Researcher: The site on this target, ATP synthase subunit delta from Clostridia, is a helical surface where greasy and aromatic side chains lie among charged ones. How does a 63-residue minibinder cover the first kind while accommodating the second?

The target sequence is: MTAAEKEYGGALYALAAEEHCEDAVLEGLTLAADAFRETPGYLKLVQNPAVPREERLAMLDEAFGAGVHVYVLNFLKILCGKSALGMAAGCLQEYKALLYEARGILPVQAVSAVPLDEAQRRALCDSLAQKTGRTILLETAVDPSVLGGVKLRYEGLELDGTAAGRLAALRRALTQA

The starting binder is: MEELIKEIKDELNLSDKQVKRLEKFVEEYGDGYKALISMIKIGGPEDVDLLLEAFEKEYKKKQ

Predicted complex (target, then binder):
């Protein structure tokens, strides 16, 4: 994530927080970032300097005008004018980090060999919340190569031998329940 | 309000024409000027006319 992405994403978050529309802006920015990732040809077209600026902005209106908060639409138009729509994913990353910090949310990725059922998800969330004092936003994934229990990843923390040891103890405790 | 407009004029070197249009938006609609100023800070002077048009259209619909 670049300094520019932190600057623009942070500024959008500050606006959304002041205007009390953080969730609507998050939803729209997520939709836009996903659309650019899934449709690289569209991104190339709206960034193509051979297309007049007014037409490129109209393409954004057509694609997003009914589906995202107006602050997101205008933010995309700003980025488009700077040939910087490719920054949308990084801006989203910064926006989410600020929002989760403000709400006391800790996003956690849990990877297991088989899908966790609802009771297992709840138990994991409750255990992590108790240990961290934070609200847990649990994202789950399945990787059949995981040996026993659940592999945990915290956003902002990369697990190494020491960090893995602490998470392994938590994982062991959850598998004994 | 005049403090925010003066800050933006000085920071971004806005033209007198752009400042007058911004002042007209504030006078005519009243609401949303803080959001408009925030977006202008993100976009810089090259996006002022774009943002004024977008906000004018949005706030005209609310009337």
């Amino acid at each position: 994530m670049t300094a520019a992405e932190k600057e623009y994403g942070g500024a959008l978050y500050a606006l959304a927080a002041e205007e009390h529309c953080e969730d609507a802006v998050l939803e729209g920015l997520t939709l836009a970032a996903d659309a650019f990732r899934e449709t690289p040809g569209y991104l190339k077209l709206v960034q193509n300097p051979a297309v007049p600026r007014e037409e490129r902005l109209a393409m954004l209106d057509e694609a997003f005008g009914a589906g995202v908060h107006v602050y997101v639409l205008n933010f995309l138009k700003i980025l488009c004018g700077k040939s910087a729509l490719g920054m949308a994913a990084g801006c989203l990353q910064e926006y989410k980090a600020l929002l989760y910090e403000a709400r006391g949310i800790l996003p956690v990725q849990a990877v297991s060999a088989v899908p966790l059922d609802e009771a297992q998800r709840r138990a994991l969330c409750d255990s992590l919340a108790q240990k961290t004092g934070r609200t847990i936003l649990l994202e789950t994934a399945v990787d059949p190569s995981v040996l026993g229990g659940v592999k945990l990843r915290y956003e902002g923390l990369e697990l190494d031998g020491t960090a893995a040891g602490r998470l392994a103890a938590l994982r062991r405790a959850l598998t004994q329940a | 309000m005049e403090e925010l407009i003066k800050e933006i004029k000085d920071e971004l070197n806005l033209s007198d024409k752009q400042v007058k249009r911004l002042e007209k938006f504030v006078e005519e609609y009243g609401d949303g000027y803080k959001a408009l100023i925030s977006m202008i800070k993100i976009g810089g002077p090259e996006d002022v006319d774009l943002l004024l048009e977008a906000f004018e259209k949005e706030y005209k619909k609310k009337q």

Modeller: It approaches with its third and fourth helices. Every structure and effect on binding here is a computed estimate, and none is a measurement.

Researcher: The first step is Val26→Lys/Ala35→Pro. Binder Val26, in helix 2, has no stable partner, while Ala35, in helix 3, rests on target Glu19 and Tyr71. Is predicted binding better or worse?

Modeller: Better, and both changes carry forward. Pro35 keeps the same partners and Lys26 gains none, while binder Asp47 loses target Ile78. Proline may stiffen the backbone, but the contacts don't explain the gain.

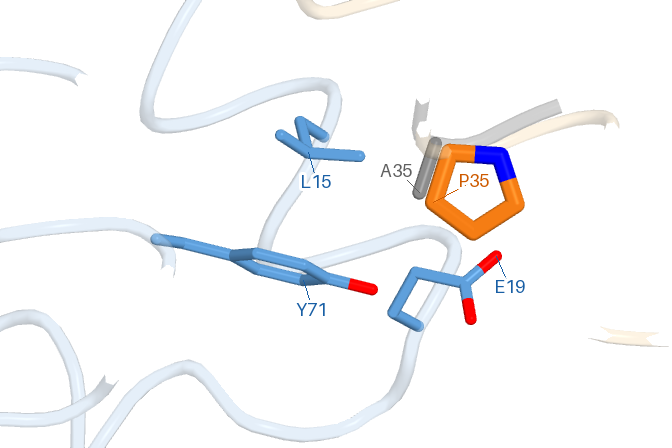
Ala35→Pro near target Leu15, Glu19 and Tyr71, with the old side chain gray, the new one orange and target residues blue. Dashes in these pictures mark polar contacts in a single prediction; only those that persist from model to model count as bonds in the text.

Researcher: In Leu14→Ile/Met39→Leu/Ile42→Lys/Val48→Ser, binder Leu14 and Val48 lack steady partners. Met39 touches target Leu15, Tyr71 and Ile78, and Ile42 touches target Tyr8, Ala11, Phe75 and Ile78. What happens to the complex's predicted strength?

Modeller: It falls sharply, and no reliable pose emerges. Disturbing two nonpolar contact residues is a plausible cause, though the four changes can't be separated.

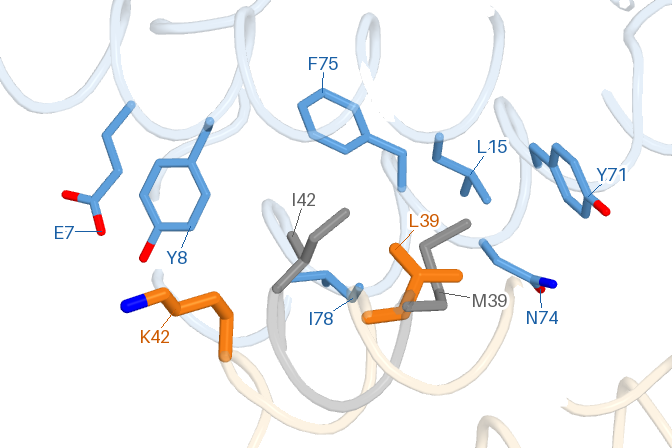
Ile42→Lys/Met39→Leu, laid onto the earlier pose, near target Tyr8, Leu15, Phe75 and Ile78.

Researcher: Binder Ser38 grazes target Leu15, and Asp47, in helix 4, forms a salt bridge with target Arg53. Would I regret ordering Ser38→Tyr/Asp47→Tyr?

Modeller: Probably; predicted binding is much worse. Tyr38 takes over target Leu15 from binder Met39. Tyr47 lies against target Ile78 and Gly81 and hydrogen-bonds to the backbone of Ile78 and Lys82. These contacts may not repay the lost charge pair.

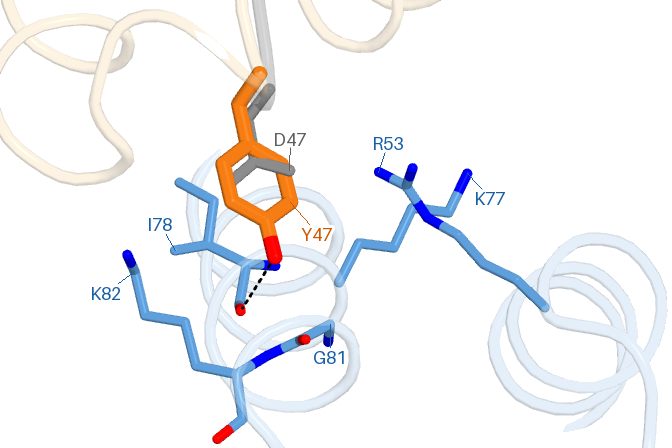
Asp47→Tyr near target Arg53, Ile78, Gly81 and Lys82.

Researcher: Binder Pro35 sits on target Glu19 and Tyr71, and Glu58, in helix 4, on target Val70. Does Pro35→Ala/Glu58→Ser bind better or worse than the best design so far?

Modeller: Far worse, by prediction. Ala35 keeps both partners, while Ser58 hardly reaches Val70. Lost rigidity or lost coverage could be responsible.

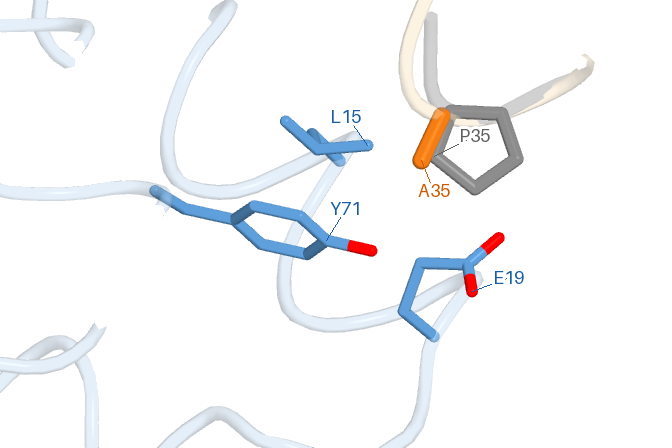
Pro35→Ala near target Leu15, Glu19 and Tyr71.

Researcher: Tyr33→Phe/Pro35→Glu/Gly43→Asp/Glu58→Phe alters those same positions, plus binder Tyr33, which has no steady contact, and Gly43, whose backbone hydrogen-bonds to target Lys82. What does that do to the complex?

Modeller: It is expected to weaken greatly, with no trustworthy placement. Glu35 might repel target Glu19, and Asp43 might strain a backbone suited to glycine.

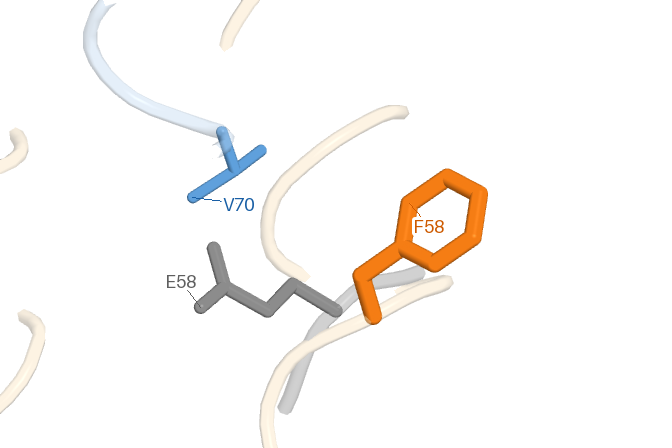
Glu58→Phe, laid onto the earlier pose, beside target Val70.

Researcher: Would I regret Ser38→Phe/Gly43→Glu/Leu50→Asn/Glu58→Gln? The old residues meet target Leu15, Lys82, the Leu57 and Lys77 pair, and Val70, respectively.

Modeller: Probably; computed binding drops steeply and the pose is uncertain. Asn50 gives up a greasy side chain and glycine is again replaced, but neither change is isolated.

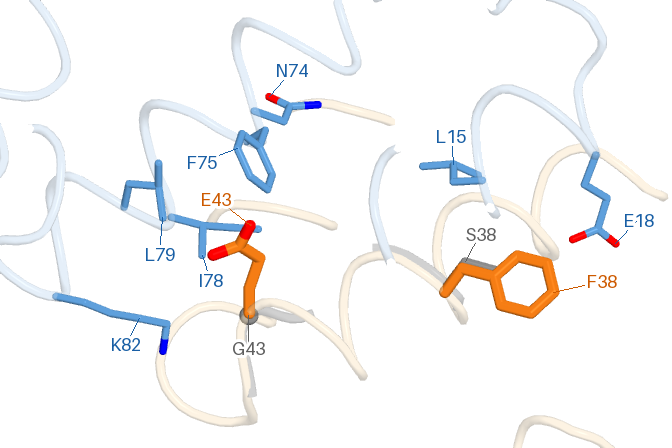
Ser38→Phe/Gly43→Glu, laid onto the earlier pose, near target Leu15, Ile78 and Lys82.

Researcher: Is Glu58→Tyr alone, opposite target Val70, better or worse?

Modeller: Neither; predicted binding is about equal, so Glu58 stays. Tyrosine also leans on Val70, suggesting that this contact needs no charge.

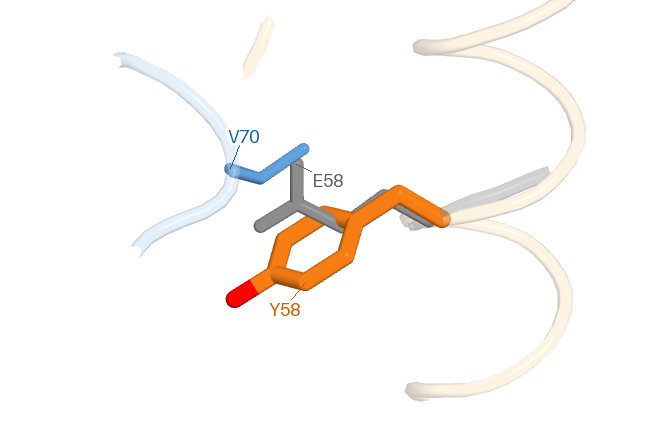
Glu58→Tyr beside target Val70.

Researcher: Binder Leu50, in helix 4, lies against target Leu57 and Lys77. How does Leu50→Met affect the complex?

Modeller: It strengthens it in the prediction and joins the best design so far. Met50 keeps only Lys77, while binder Asp47 regains target Ile78. A flexible, unbranched side chain may settle more easily along the lysine's hydrocarbon stem.

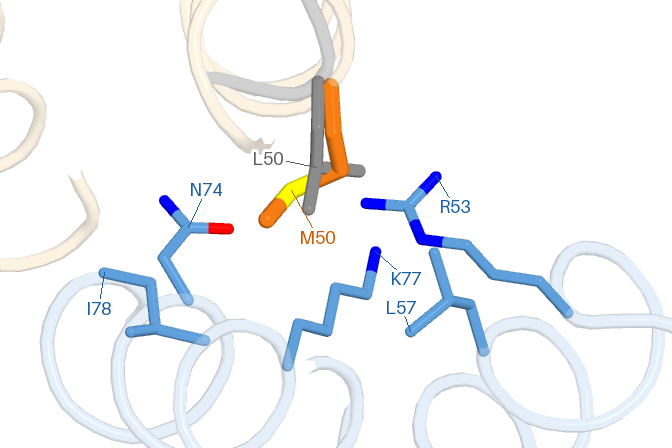
Leu50→Met near target Leu57, Lys77 and Ile78.

Researcher: What about ordering Ser38→Tyr/Met39→Ile/Met50→Leu/Glu58→Val? Binder Met39 now covers target Leu15, Asn74 and Phe75, while Ser38 brushes target Leu15, Met50 meets Lys77 and Glu58 meets Val70.

Modeller: You'd probably regret it; predicted binding is far poorer, without a dependable pose. This undoes the previous gain, and branched Ile39 may fit badly, but the blame can't be assigned.

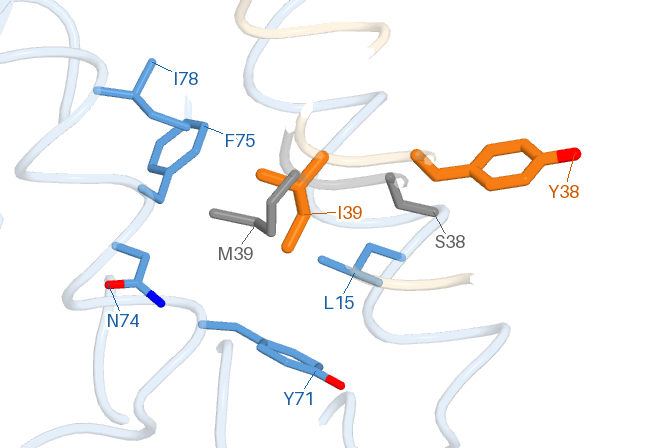
Met39→Ile/Ser38→Tyr, laid onto the earlier pose, near target Leu15, Asn74 and Phe75.

Researcher: Does Met50→Lys, at the contact with target Lys77, help or hurt?

Modeller: It hurts predicted binding badly. Lys50 holds no steady contact, and binder Met39 shifts from target Leu15 and Phe75 to Tyr71 and Ile78. Lysine is flexible too, but its charge is probably repelled by Lys77.

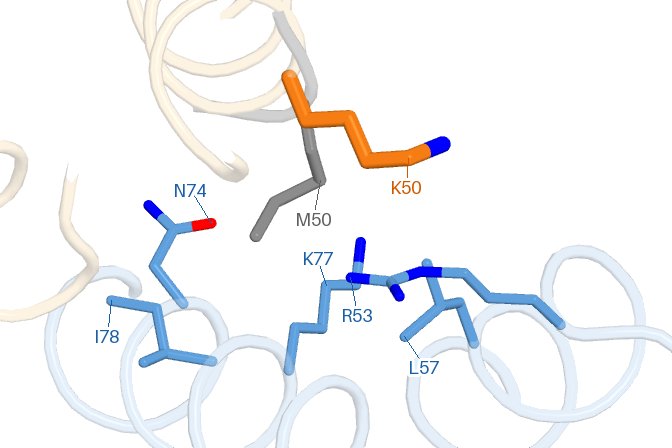
Met50→Lys near target Arg53, Leu57 and Lys77.

Researcher: And what does Met50→Phe/Glu58→Ala do, where the old residues touch target Lys77 and Val70?

Modeller: It weakens the modelled complex. Phe50 reaches target Lys77 and Ile78, but binder Leu51 loses Ile78, and Ala58 leaves Val70. Either crowding by the ring or the shorter alanine could matter.

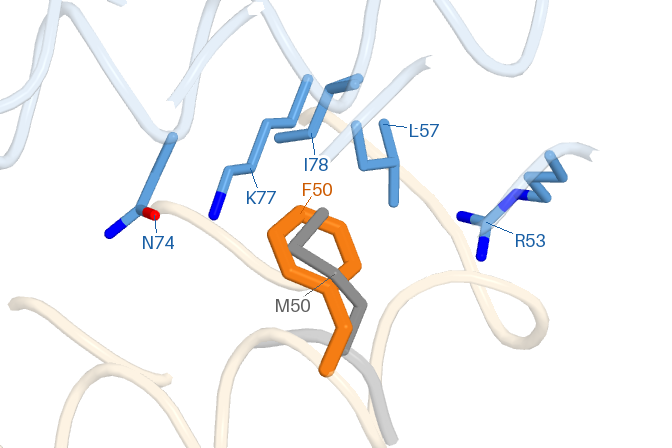
Met50→Phe near target Lys77 and Ile78.

Researcher: Would I regret Met39→Phe/Glu46→Tyr/Leu51→Lys/Phe55→Arg? Binder Met39 covers target Leu15, Asn74 and Phe75. Along helix 4, Glu46 pairs with target Lys82, Leu51 touches target Asn74 and Ile78, and Phe55 meets target Tyr71.

Modeller: Probably; expected binding is far worse, and no convincing arrangement appears. Two positive charges replace nonpolar contacts, which plausibly contributes.

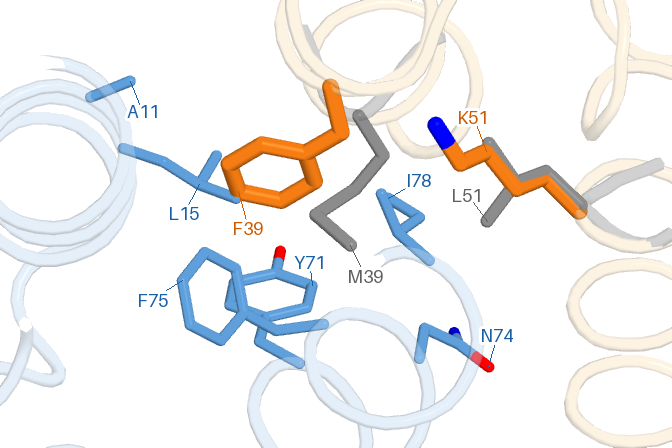
Met39→Phe/Leu51→Lys, laid onto the earlier pose, near target Leu15, Asn74, Phe75 and Ile78.

Researcher: Binder Asp47 now bridges target Arg53 and Lys82 and touches Ile78. Is Asp47→Val better or worse?

Modeller: Much worse, as modelled. Valine keeps Ile78 but loses both salt bridges. Together with the earlier tyrosine, that suggests these basic neighbours need an acid.

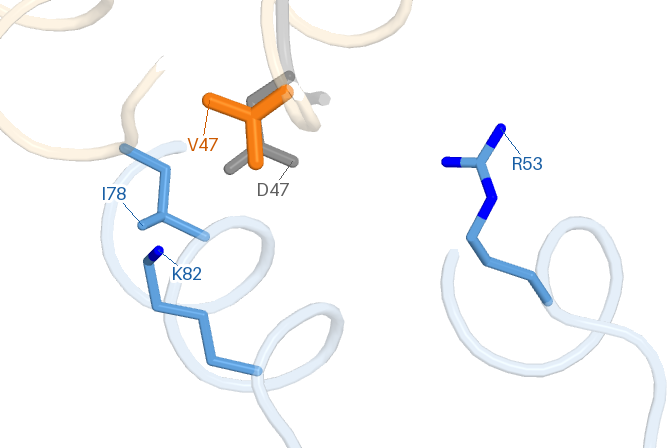
Asp47→Val near target Arg53, Ile78 and Lys82.

Researcher: Binder Pro35 contacts target Glu19 and Tyr71, and Ile42 contacts target Tyr8, Ala11, Phe75 and Ile78. What does Pro35→Phe/Ile42→Thr do to the complex's strength?

Modeller: Predicted strength falls a long way, leaving the pose unresolved. Small, polar threonine may cover that greasy patch poorly, or Phe35 may be too bulky.

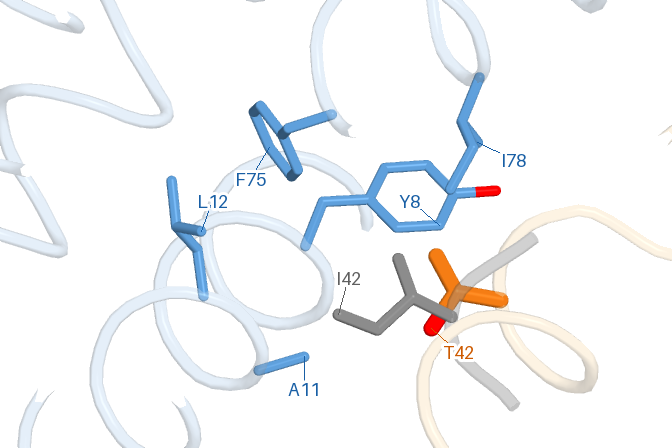
Ile42→Thr near target Tyr8, Ala11, Phe75 and Ile78.

Researcher: Would I regret Asp10→Glu/Asp47→Glu/Ala54→Asn/Glu58→Tyr? Binder Asp10, in helix 1, has no steady partner. Asp47 meets target Arg53, Lys82 and Ile78, Ala54 skims target Asn74, and Glu58 touches target Val70.

Modeller: No, predicted binding improves, and all four carry forward. Glu47 keeps only the Arg53 bridge, Asn54 hydrogen-bonds to target Asn74, Tyr58 rests on Val70, and Glu10 stays unpartnered. Binder Phe55 gains Asn74, while Glu46 loses Lys82. The new hydrogen bond may help, but only Tyr58 has appeared alone, and it made no clear difference then.

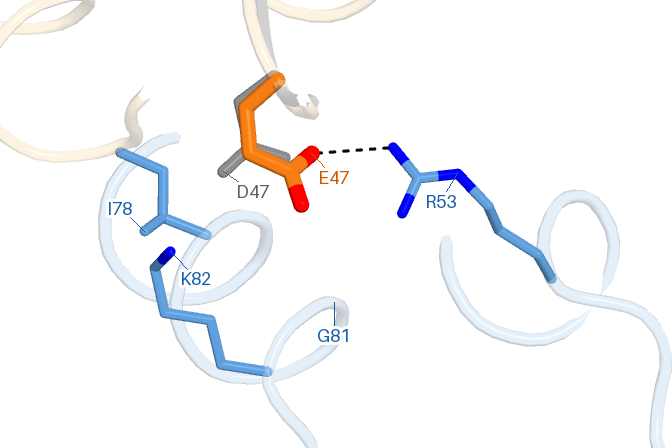
Asp47→Glu near target Arg53, Ile78 and Lys82.

Researcher: Binder Ser38 just reaches target Leu15, and Met39 spans target Leu15, Asn74 and Phe75. Is Ser38→Asn/Met39→Pro better or worse?

Modeller: Far worse, in the prediction. Asn38 brushes target Ala11, Ala14 and Leu15, and Pro39 keeps only Leu15. Binder Ile42 loses target Phe75 and Ile78 and takes over Gly43's bond to Lys82, while binder Asn54 gains target Lys77. Proline probably distorts helix 3.

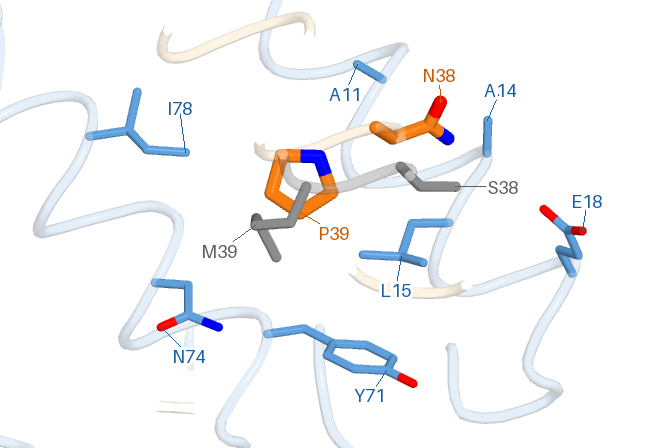
Met39→Pro/Ser38→Asn near target Ala11, Ala14, Leu15 and Asn74.

Researcher: What does Ile42→Lys do alone, replacing the residue on target Tyr8, Ala11, Phe75 and Ile78?

Modeller: It weakens computed binding. Lys42 keeps Tyr8 and Ala11 and forms a salt bridge with target Glu7, and binder Pro35 gains target Leu15. These gains apparently can't offset losing Phe75 and Ile78.

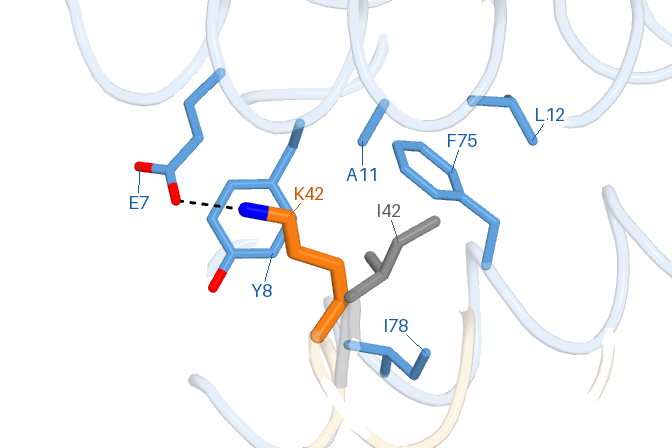
Ile42→Lys near target Glu7, Tyr8, Phe75 and Ile78.

Researcher: Binder Met50 still lies on target Lys77. Would I regret Met50→Phe by itself?

Modeller: Probably; predicted binding gets worse. The ring keeps Lys77 and adds target Ile78, so the contacts don't explain the loss. It may be too rigid here.

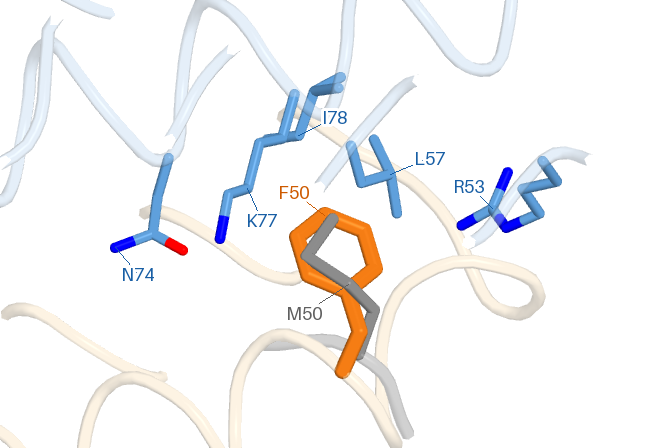
Met50→Phe near target Arg53, Lys77 and Ile78.

Researcher: Is Met39→Tyr, facing target Leu15, Asn74 and Phe75, better or worse?

Modeller: Predicted binding is much worse. Tyr39 keeps those partners, adds target Tyr71 and Ile78, and hydrogen-bonds to Tyr71's backbone. However, binder Ile42 loses target Phe75, so the ring may crowd its neighbour.

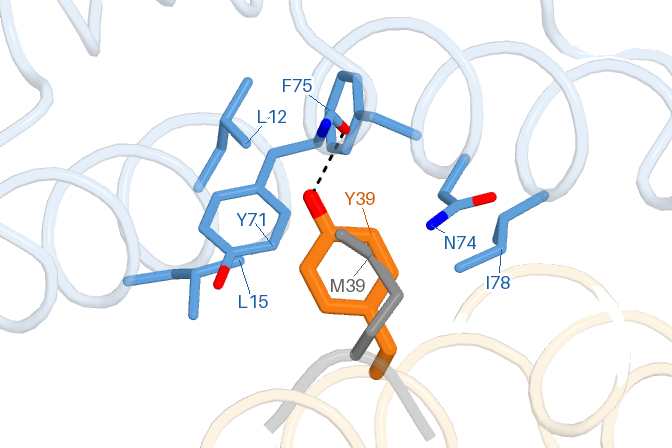
Met39→Tyr near target Leu15, Tyr71, Phe75 and Ile78.

Researcher: Which design is best overall?

Modeller: The one carrying Asp10→Glu/Val26→Lys/Ala35→Pro/Asp47→Glu/Leu50→Met/Ala54→Asn/Glu58→Tyr. It is predicted to bind far better than the start, with a confidently modelled interface.

Its sequence is: MEELIKEIKEELNLSDKQVKRLEKFKEEYGDGYKPLISMIKIGGPEEVDMLLENFEKYYKKKQ

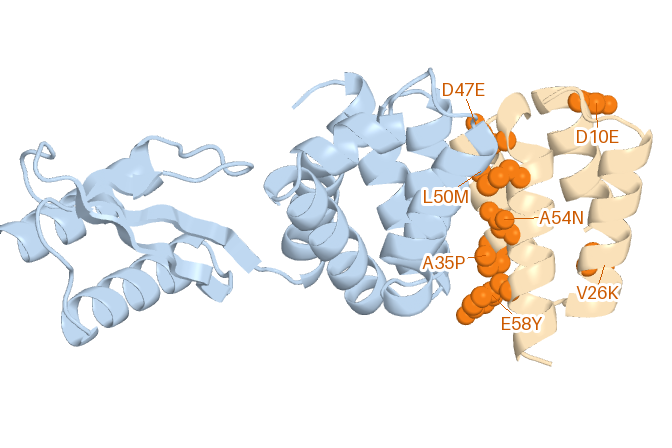
The final complex, with the target pale blue, the binder pale orange and side chains that differ from the start as orange spheres.

Researcher: So what does this target want from a binder?

Modeller: On binder helix 3, the predictions favor nonpolar residues of moderate size: Met39 on target Leu15, Asn74 and Phe75, and Ile42 on target Tyr8, Ala11, Phe75 and Ile78. The best design also places Pro35 against target Glu19 and Tyr71, and Gly43's backbone against target Lys82, though neither is tested alone.

On helix 4, they favor an acid at 47 for target Arg53 and flexible, uncharged Met50 along target Lys77. Binder Leu51 and Phe55 cover target Ile78, Asn74 and Tyr71, Asn54 hydrogen-bonds to Asn74, and either glutamate or tyrosine at 58 reaches target Val70.

They argue against losing the acid at binder position 47, putting lysine at 42 or 50, and putting aromatic rings at 39 or 50, even where those rings touch more of the target.